Q: The target is a polyubiquitin-like protein from Hevea brasiliensis, possibly a single domain of it, and the binder is a 63-residue minibinder. How does the starting design sit?

Target: MESVEVMLSVTRTKDKLTIDFFMPSSATILHVKEKIEKILKYKVESQALFCNGKTLEDDHSLEFYKFGNFARLDLDELPPQKKFCILVKSPNKETLMKVKATTTVSYLKDKIEKKWGVYKDRLILAHNHEAMDNNLPLSRYNVHTHPVIEVVIQDEPR

Starting binder: MSRADEDLRRFLRLLINAAEQDPDWRDQVDYAAILLEMLRERGAMPDEEYEYYRARLERLRRQ

Here is the predicted structure of the unmutated complex.
Amino acid sequence: MESVEVMLSVTRTKDKLTIDFFMPSSATILHVKEKIEKILKYKVESQALFCNGKTLEDDHSLEFYKFGNFARLDLDELPPQKKFCILVKSPNKETLMKVKATTTVSYLKDKIEKKWGVYKDRLILAHNHEAMDNNLPLSRYNVHTHPVIEVVIQDEPR
Amino acid sequence: MSRADEDLRRFLRLLINAAEQDPDWRDQVDYAAILLEMLRERGAMPDEEYEYYRARLERLRRQ
């Protein structure tokens, strides 16, 4: 059973360039940003999408916003993200890494997997004792105020 | 000393070491200096250790 198609008209605020494309109504804002990345070459992390001045959240579907068959969206390109340093540690390993505020927890897990040779799905990342959600950027946890991320390595995914 | 202060002191030590050994980390020297001063203001940095790190950071700035 296919969802309803939504025509999205996305206008880049800096120069009013407009791109149009269809997405199924079940698509999330993240999927929309991925499509925009293919068209305009902006990394998802550098995109902010708005409708009528309201920020659209990555994990919500087009259906959630009740756009019907058409929506006009505004796209802001976020300014270049300055890298900052964090300490990533577990009981027996520690590493310095340079990251951006918009780096997602999932992407950070990819970097740790590569560096430590531990499968990504065994990693639980925490900041100030709060387990971190794969889909959120580091800025949601205010990592800049205490730039230490703890890693728990699970024996088995549960 | 709190666990958070211990973590930040370890972070500072690792930053200074990295900046001394790898040019790609030299851009962290000013940040490390800010971190050092913050730790001292919080009482988490003994005077001898403070002077030791301060001297290393000053040497890095002169590079």

A: All structures and binding effects here are computed predictions rather than measurements. Two binder helices lie against the target's strands and nearby loops. Residues numbered 83 and above are the target's, and lower numbers are the binder's.

On the first helix, F11 rests on C85, I86, L87, L96 and P147, flanked by L8, L14 and L15. D7 forms a salt bridge with K89, and R10 forms one with E94. On the second helix, W25 lies across C85, L96, M97 and K98, while D24 and D27 make polar contacts with K98. Each mutant is compared with the baseline, the best design so far.

Q: Is F11S affinity-enhancing, affinity-reducing or affinity-neutral?

A: Strongly affinity-reducing, by prediction. Phenylalanine covers the largely nonpolar patch around L87, L96 and P147, whereas the serine mutant cannot be placed reliably on the target. A small polar side chain probably leaves that patch unfilled.

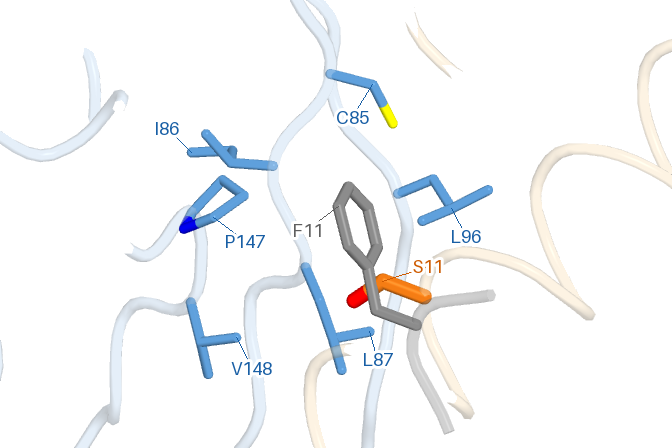
F11S near target C85, L87, L96 and P147, with the old side chain gray, the new one orange and target residues blue. Here and below, any dashes link polar atoms that lie close in one sampled model; the text follows the consensus of the predictions, so the two can differ.

Q: Good or bad for binding: A4R?

A: Neither, in the prediction. Alanine only grazes H146, while arginine rests against it and hydrogen-bonds to the backbone of T145. Fixing a flexible side chain in place may cost as much as those contacts return. A4 stays.

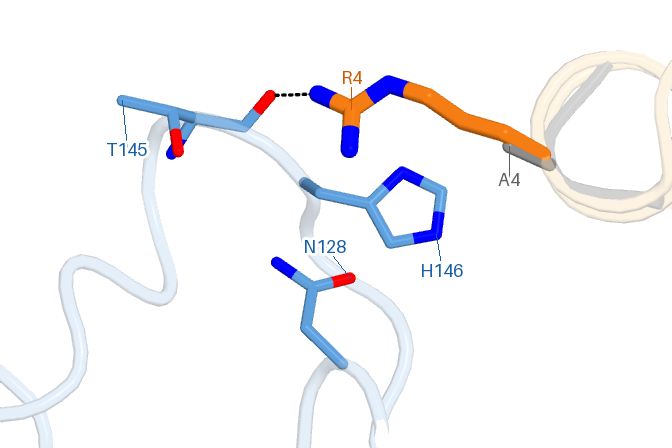
A4R beside target N128, T145 and H146.

Q: What does F11Y with Y31Q do to binding?

A: Decline, as modelled. Y11 keeps the phenylalanine's contacts and adds a hydrogen bond to the C85 backbone. On the second helix, Q31 trades a faint contact with P147 for one with F84, and Q28 settles against C85. Burying a hydroxyl may be costly, but this pair alone cannot assign the loss.

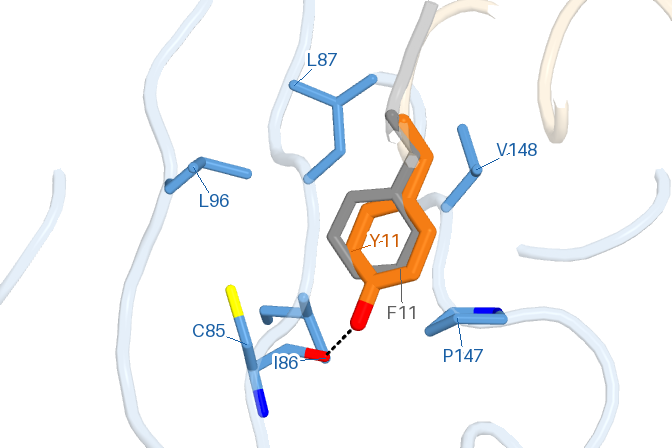
F11Y among target C85, I86, L87, L96 and P147.

Q: How would you categorise L14F?

A: As sharply affinity-reducing in the prediction. Leucine sits against E94 and L96, and phenylalanine touches both plus L87. The contacts do not explain the drop, though a rigid ring may fit poorly here.

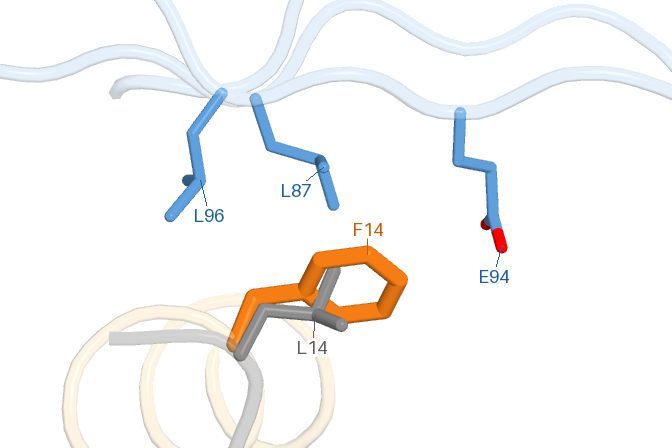
L14F beside target L87, E94 and L96.

Q: Is Y31A good or bad for binding?

A: Neither is predicted. Tyrosine only brushes P147, and alanine makes no lasting contact, so the ring appears to contribute little. The baseline is unchanged.

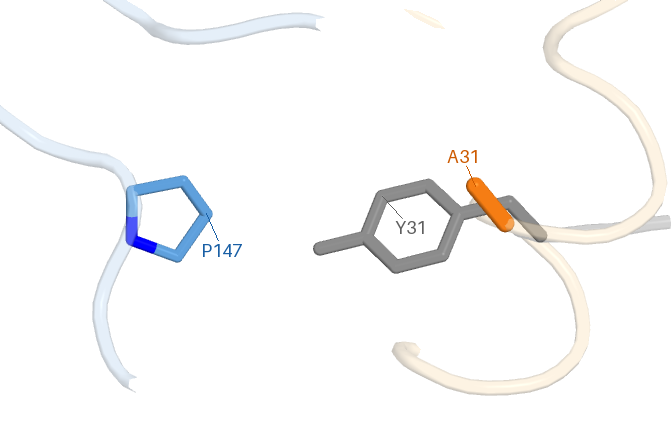
Y31A near target P147.

Q: What is the consequence of L8Q with D27Y?

A: Decline, and a large one by prediction. In the baseline, L8 leans on H146 and D27 pairs with K98, but the mutant has no dependable bound arrangement. Losing either the nonpolar side chain or the negative charge could be responsible.

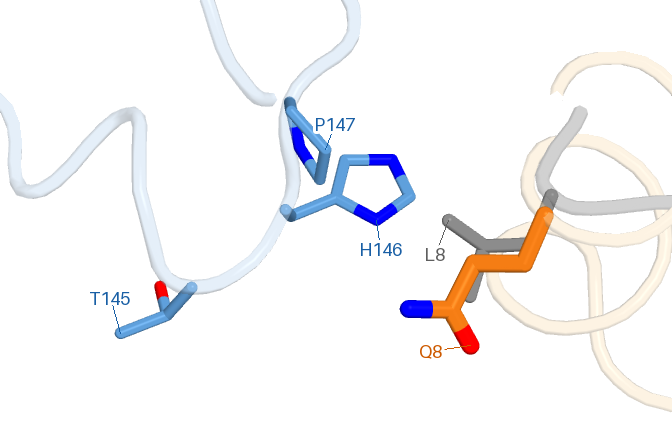
L8Q near target T145, H146 and P147.

Q: Which category fits D7L with L15I?

A: Affinity-reducing, with a large predicted loss. L7 still touches K89 but loses the salt bridge and the V148 contact. I15 reaches L96 as well as C85, and Q28 meets C85, while L8 leaves H146 and L14 leaves E94. This suggests the first helix sits differently, which either substitution could cause.

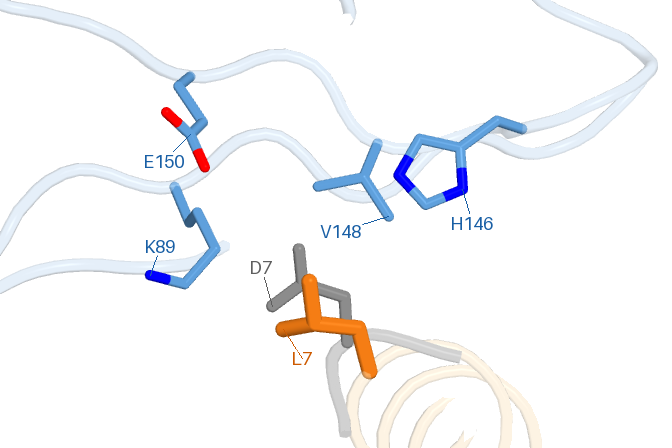
D7L near target K89, H146, V148 and E150.

Q: Good or bad: R3V with D7H?

A: Bad for predicted binding. V3 removes a positive charge close to K89 and makes no stable contact of its own. H7 stays on V148 but gives up the K89 salt bridge, and L15 gains a contact with L96. The missing bridge is a plausible cause.

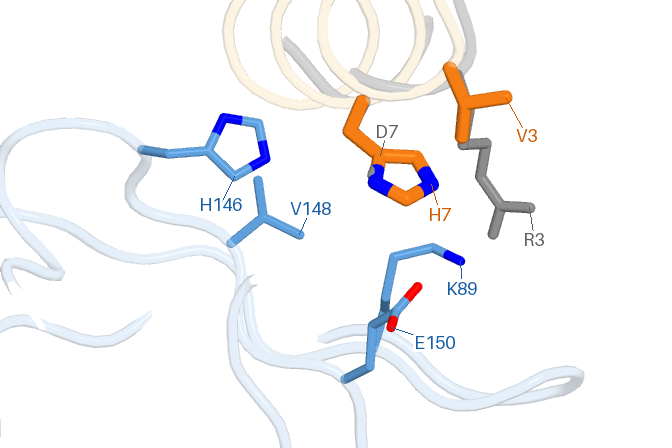
R3V and D7H near target K89, H146, V148 and E150.

Q: Can you sum up the effect of R10K?

A: None, or close to it, as computed. Like arginine, lysine lies against L87 and E94 and forms the salt bridge with E94. Either long, positive side chain seems to serve, and R10 remains.

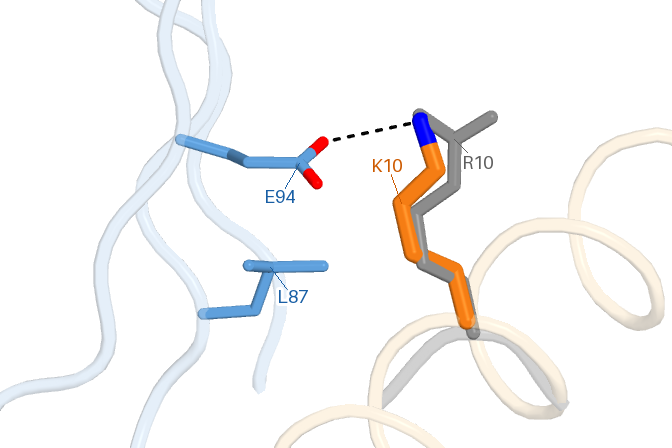
R10K beside target L87 and E94.

Q: Where does D7H on its own fall: enhancing, reducing or neutral?

A: Reducing, for predicted affinity. Histidine again keeps V148 and loses the bridge to K89, so this substitution is enough to cause a decline without R3V. Aspartate's pairing with K89 apparently outweighs its closeness to the negative E150.

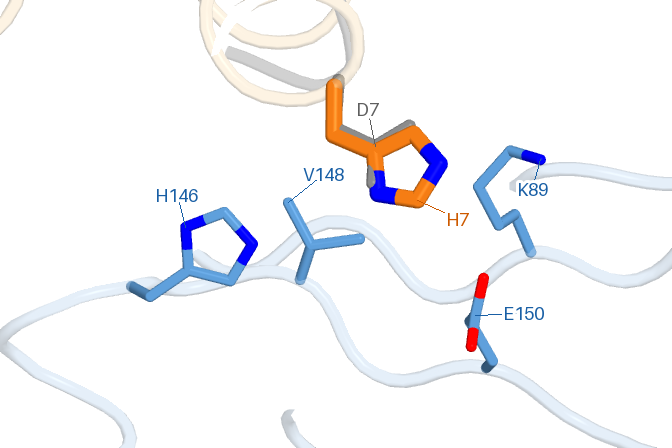
D7H near target K89, H146, V148 and E150.

Q: Is R3E with Y31Q good or bad for binding?

A: Good, by prediction, and both substitutions enter the baseline. Position 3 exchanges a like-charge neighbour, K89, for another, E150. Where tyrosine skimmed P147, Q31 now lies on F84 and C85 and hydrogen-bonds to the C85 backbone, with Q28 also touching C85. An amide suits a strand's available backbone groups, but Y31Q also appeared in the weaker F11Y mutant, and neither substitution is isolated here.

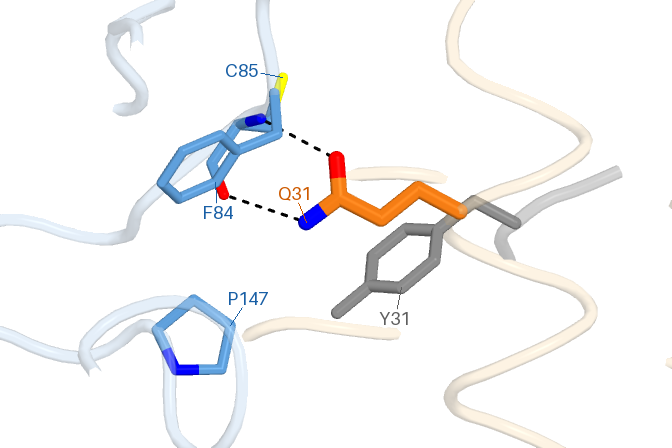
Y31Q near target F84, C85 and P147.

Q: What verdict describes the effect of L8F?

A: Decline, predicted to be steep. Leucine rests on H146, and phenylalanine touches both H146 and V148. The added contact does not account for the loss, although the ring may be too bulky to sit comfortably against this loop.

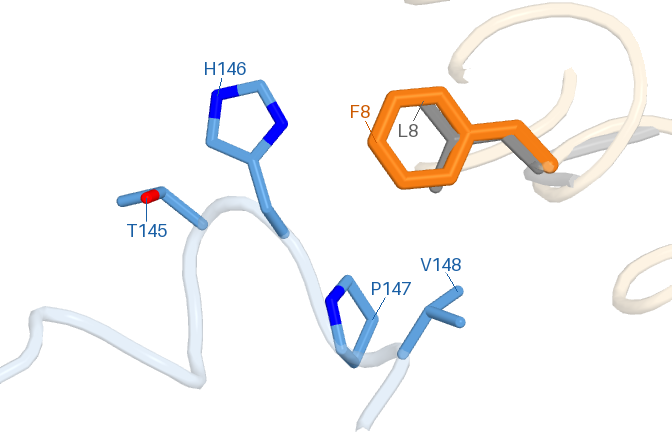
L8F beside target T145, H146, P147 and V148.

Q: How does A4I classify?

A: As affinity-reducing in the prediction. Alanine is only marginally in touch with H146, and isoleucine merely grazes H146 and N128. The contacts offer no clear cause. Arginine was tolerated here on the earlier baseline, so isoleucine's branching, less favorable in a helix, is a likelier reason than size.

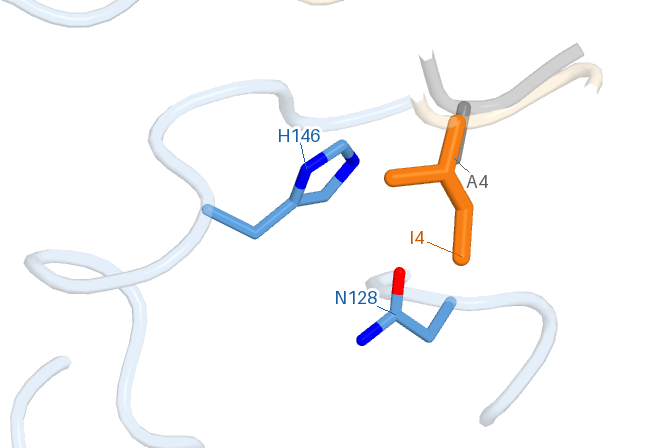
A4I near target N128 and H146.

Q: Good or bad for binding: L8A with F11A?

A: Bad, as modelled. A8 only brushes H146 and V148, and A11 retains just L87 from the phenylalanine's patch. Elsewhere, Q28 meets F84 and hydrogen-bonds to the K83 backbone, L35 reaches P147, and E3 is no longer near E150. The binder seems to lean toward its second helix without making up for the lost nonpolar bulk.

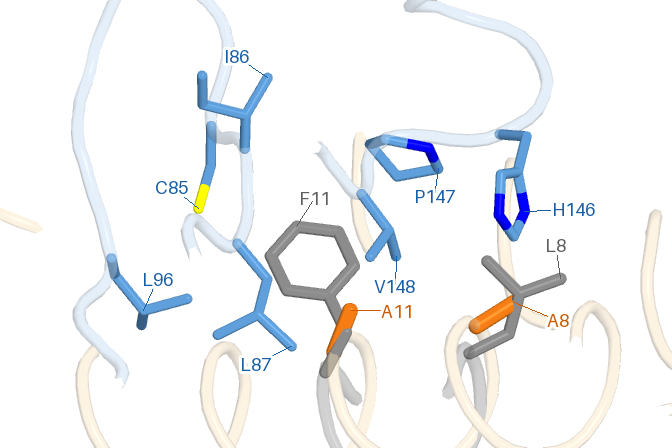
L8A and F11A near target C85, L87, L96, H146 and P147.

Q: And the consequence of F11R?

A: Decline, a severe one in the prediction. As with serine, no trustworthy complex emerges. Arginine has ample size, but it would probably bury a charge on the nonpolar surface that phenylalanine covers.

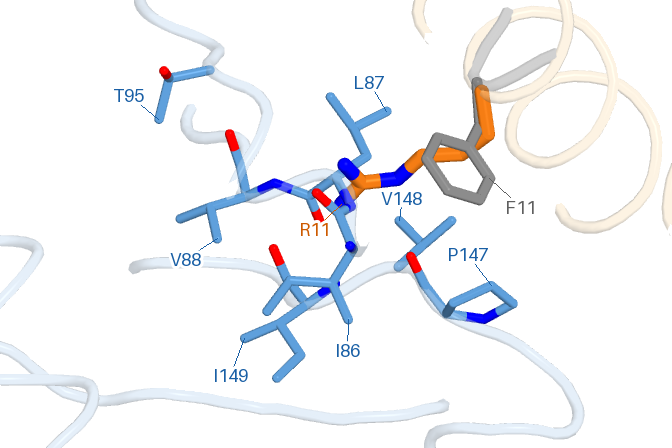
F11R laid onto the earlier design's pose, near target I86, L87, P147 and V148.

Q: Is Q28M affinity-enhancing, affinity-reducing or affinity-neutral?

A: Affinity-enhancing, by prediction, so M28 joins the baseline. Glutamine touches C85, whereas methionine lies against both C85 and F84. A flexible, nonpolar side chain of similar length probably suits these hydrophobic residues better than an amide does.

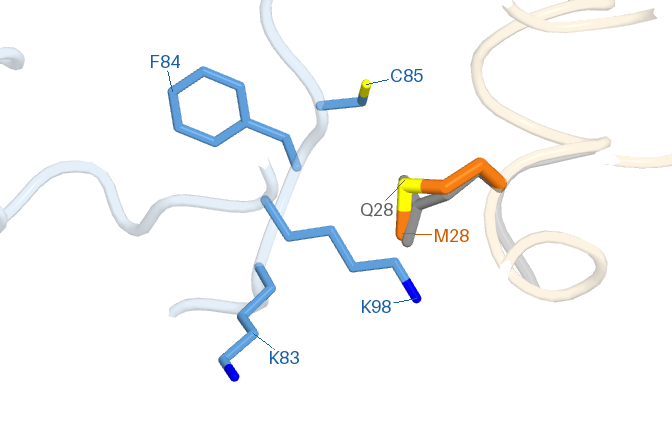
Q28M near target K83, F84, C85 and K98.

Q: Good or bad: F11L?

A: Good for predicted binding, and L11 is carried forward. Leucine keeps L87 and P147 while giving up C85, I86 and L96. R10 regains a contact with L87, and L14 loses the one with E94. The contacts alone do not explain the gain. Taken with the other mutants at this position, it suggests that the site prefers a substantial nonpolar side chain, and that leucine fits more easily than a ring.

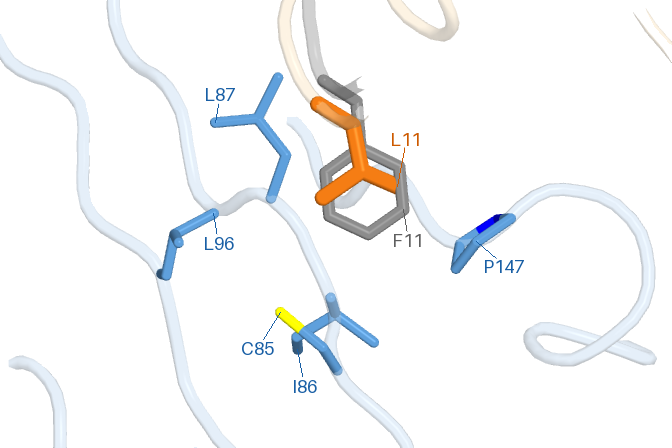
F11L among target C85, I86, L87, L96 and P147.

Q: What is the consequence of D7L with W25I?

A: Decline, as computed. L7 still lies on K89 and V148 but cannot form the salt bridge. I25 keeps only C85, abandoning the tryptophan's contacts with L96, M97 and K98, although M28 now reaches K98. Both losses could matter, and the baseline stands.

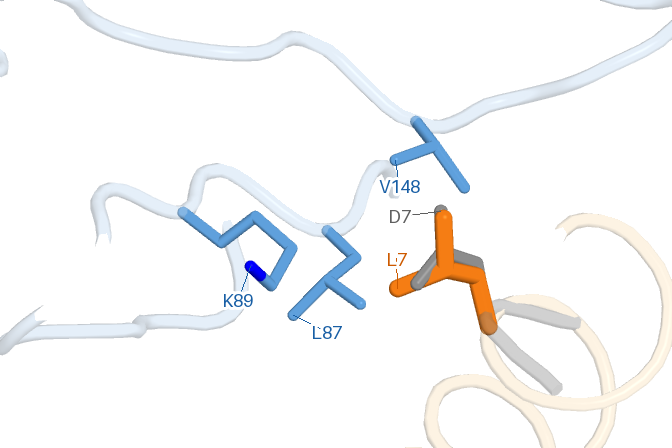
D7L near target L87, K89 and V148.

Q: Which design comes out best overall?

A: The one carrying R3E, F11L, Q28M and Y31Q. It is predicted to bind far better than the starting design, and its modelled interface is a confident one.

Final binder: MSEADEDLRRLLRLLINAAEQDPDWRDMVDQAAILLEMLRERGAMPDEEYEYYRARLERLRRQ

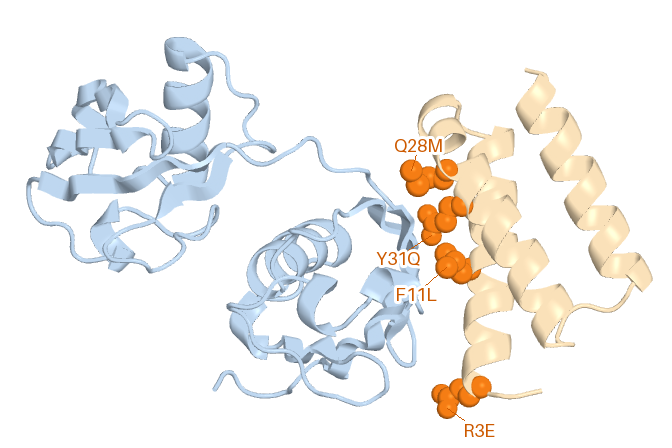
The whole final complex, with the target pale blue, the binder pale orange and the side chains that differ from the start shown as orange spheres.

Q: What does this target want from a binder?

A: The predictions favor a nonpolar centre of well-matched size. That means leucine at binder position 11 on L87 and P147, with L8 on H146, L14 on L96 and L15 on C85. On the second helix, they favor methionine at 28 against K83, F84 and C85. The best design also has W25 spanning C85 and L96 through K98, and Q31 bonding to the C85 backbone, though neither is tested in isolation. The same caution applies to L15 and E3.

Around that centre, the predictions favor complementary charges: aspartate at 7 for K89, and arginine or lysine at 10 for E94. D27 pairs with K98, but its separate contribution is unknown.

They argue against serine or arginine at 11, phenylalanine at 8 or 14, isoleucine at 4, and removing the negative charge at 7. Extra contacts are no guarantee of better predicted binding, since the fit of a side chain appears to matter more than how much it touches.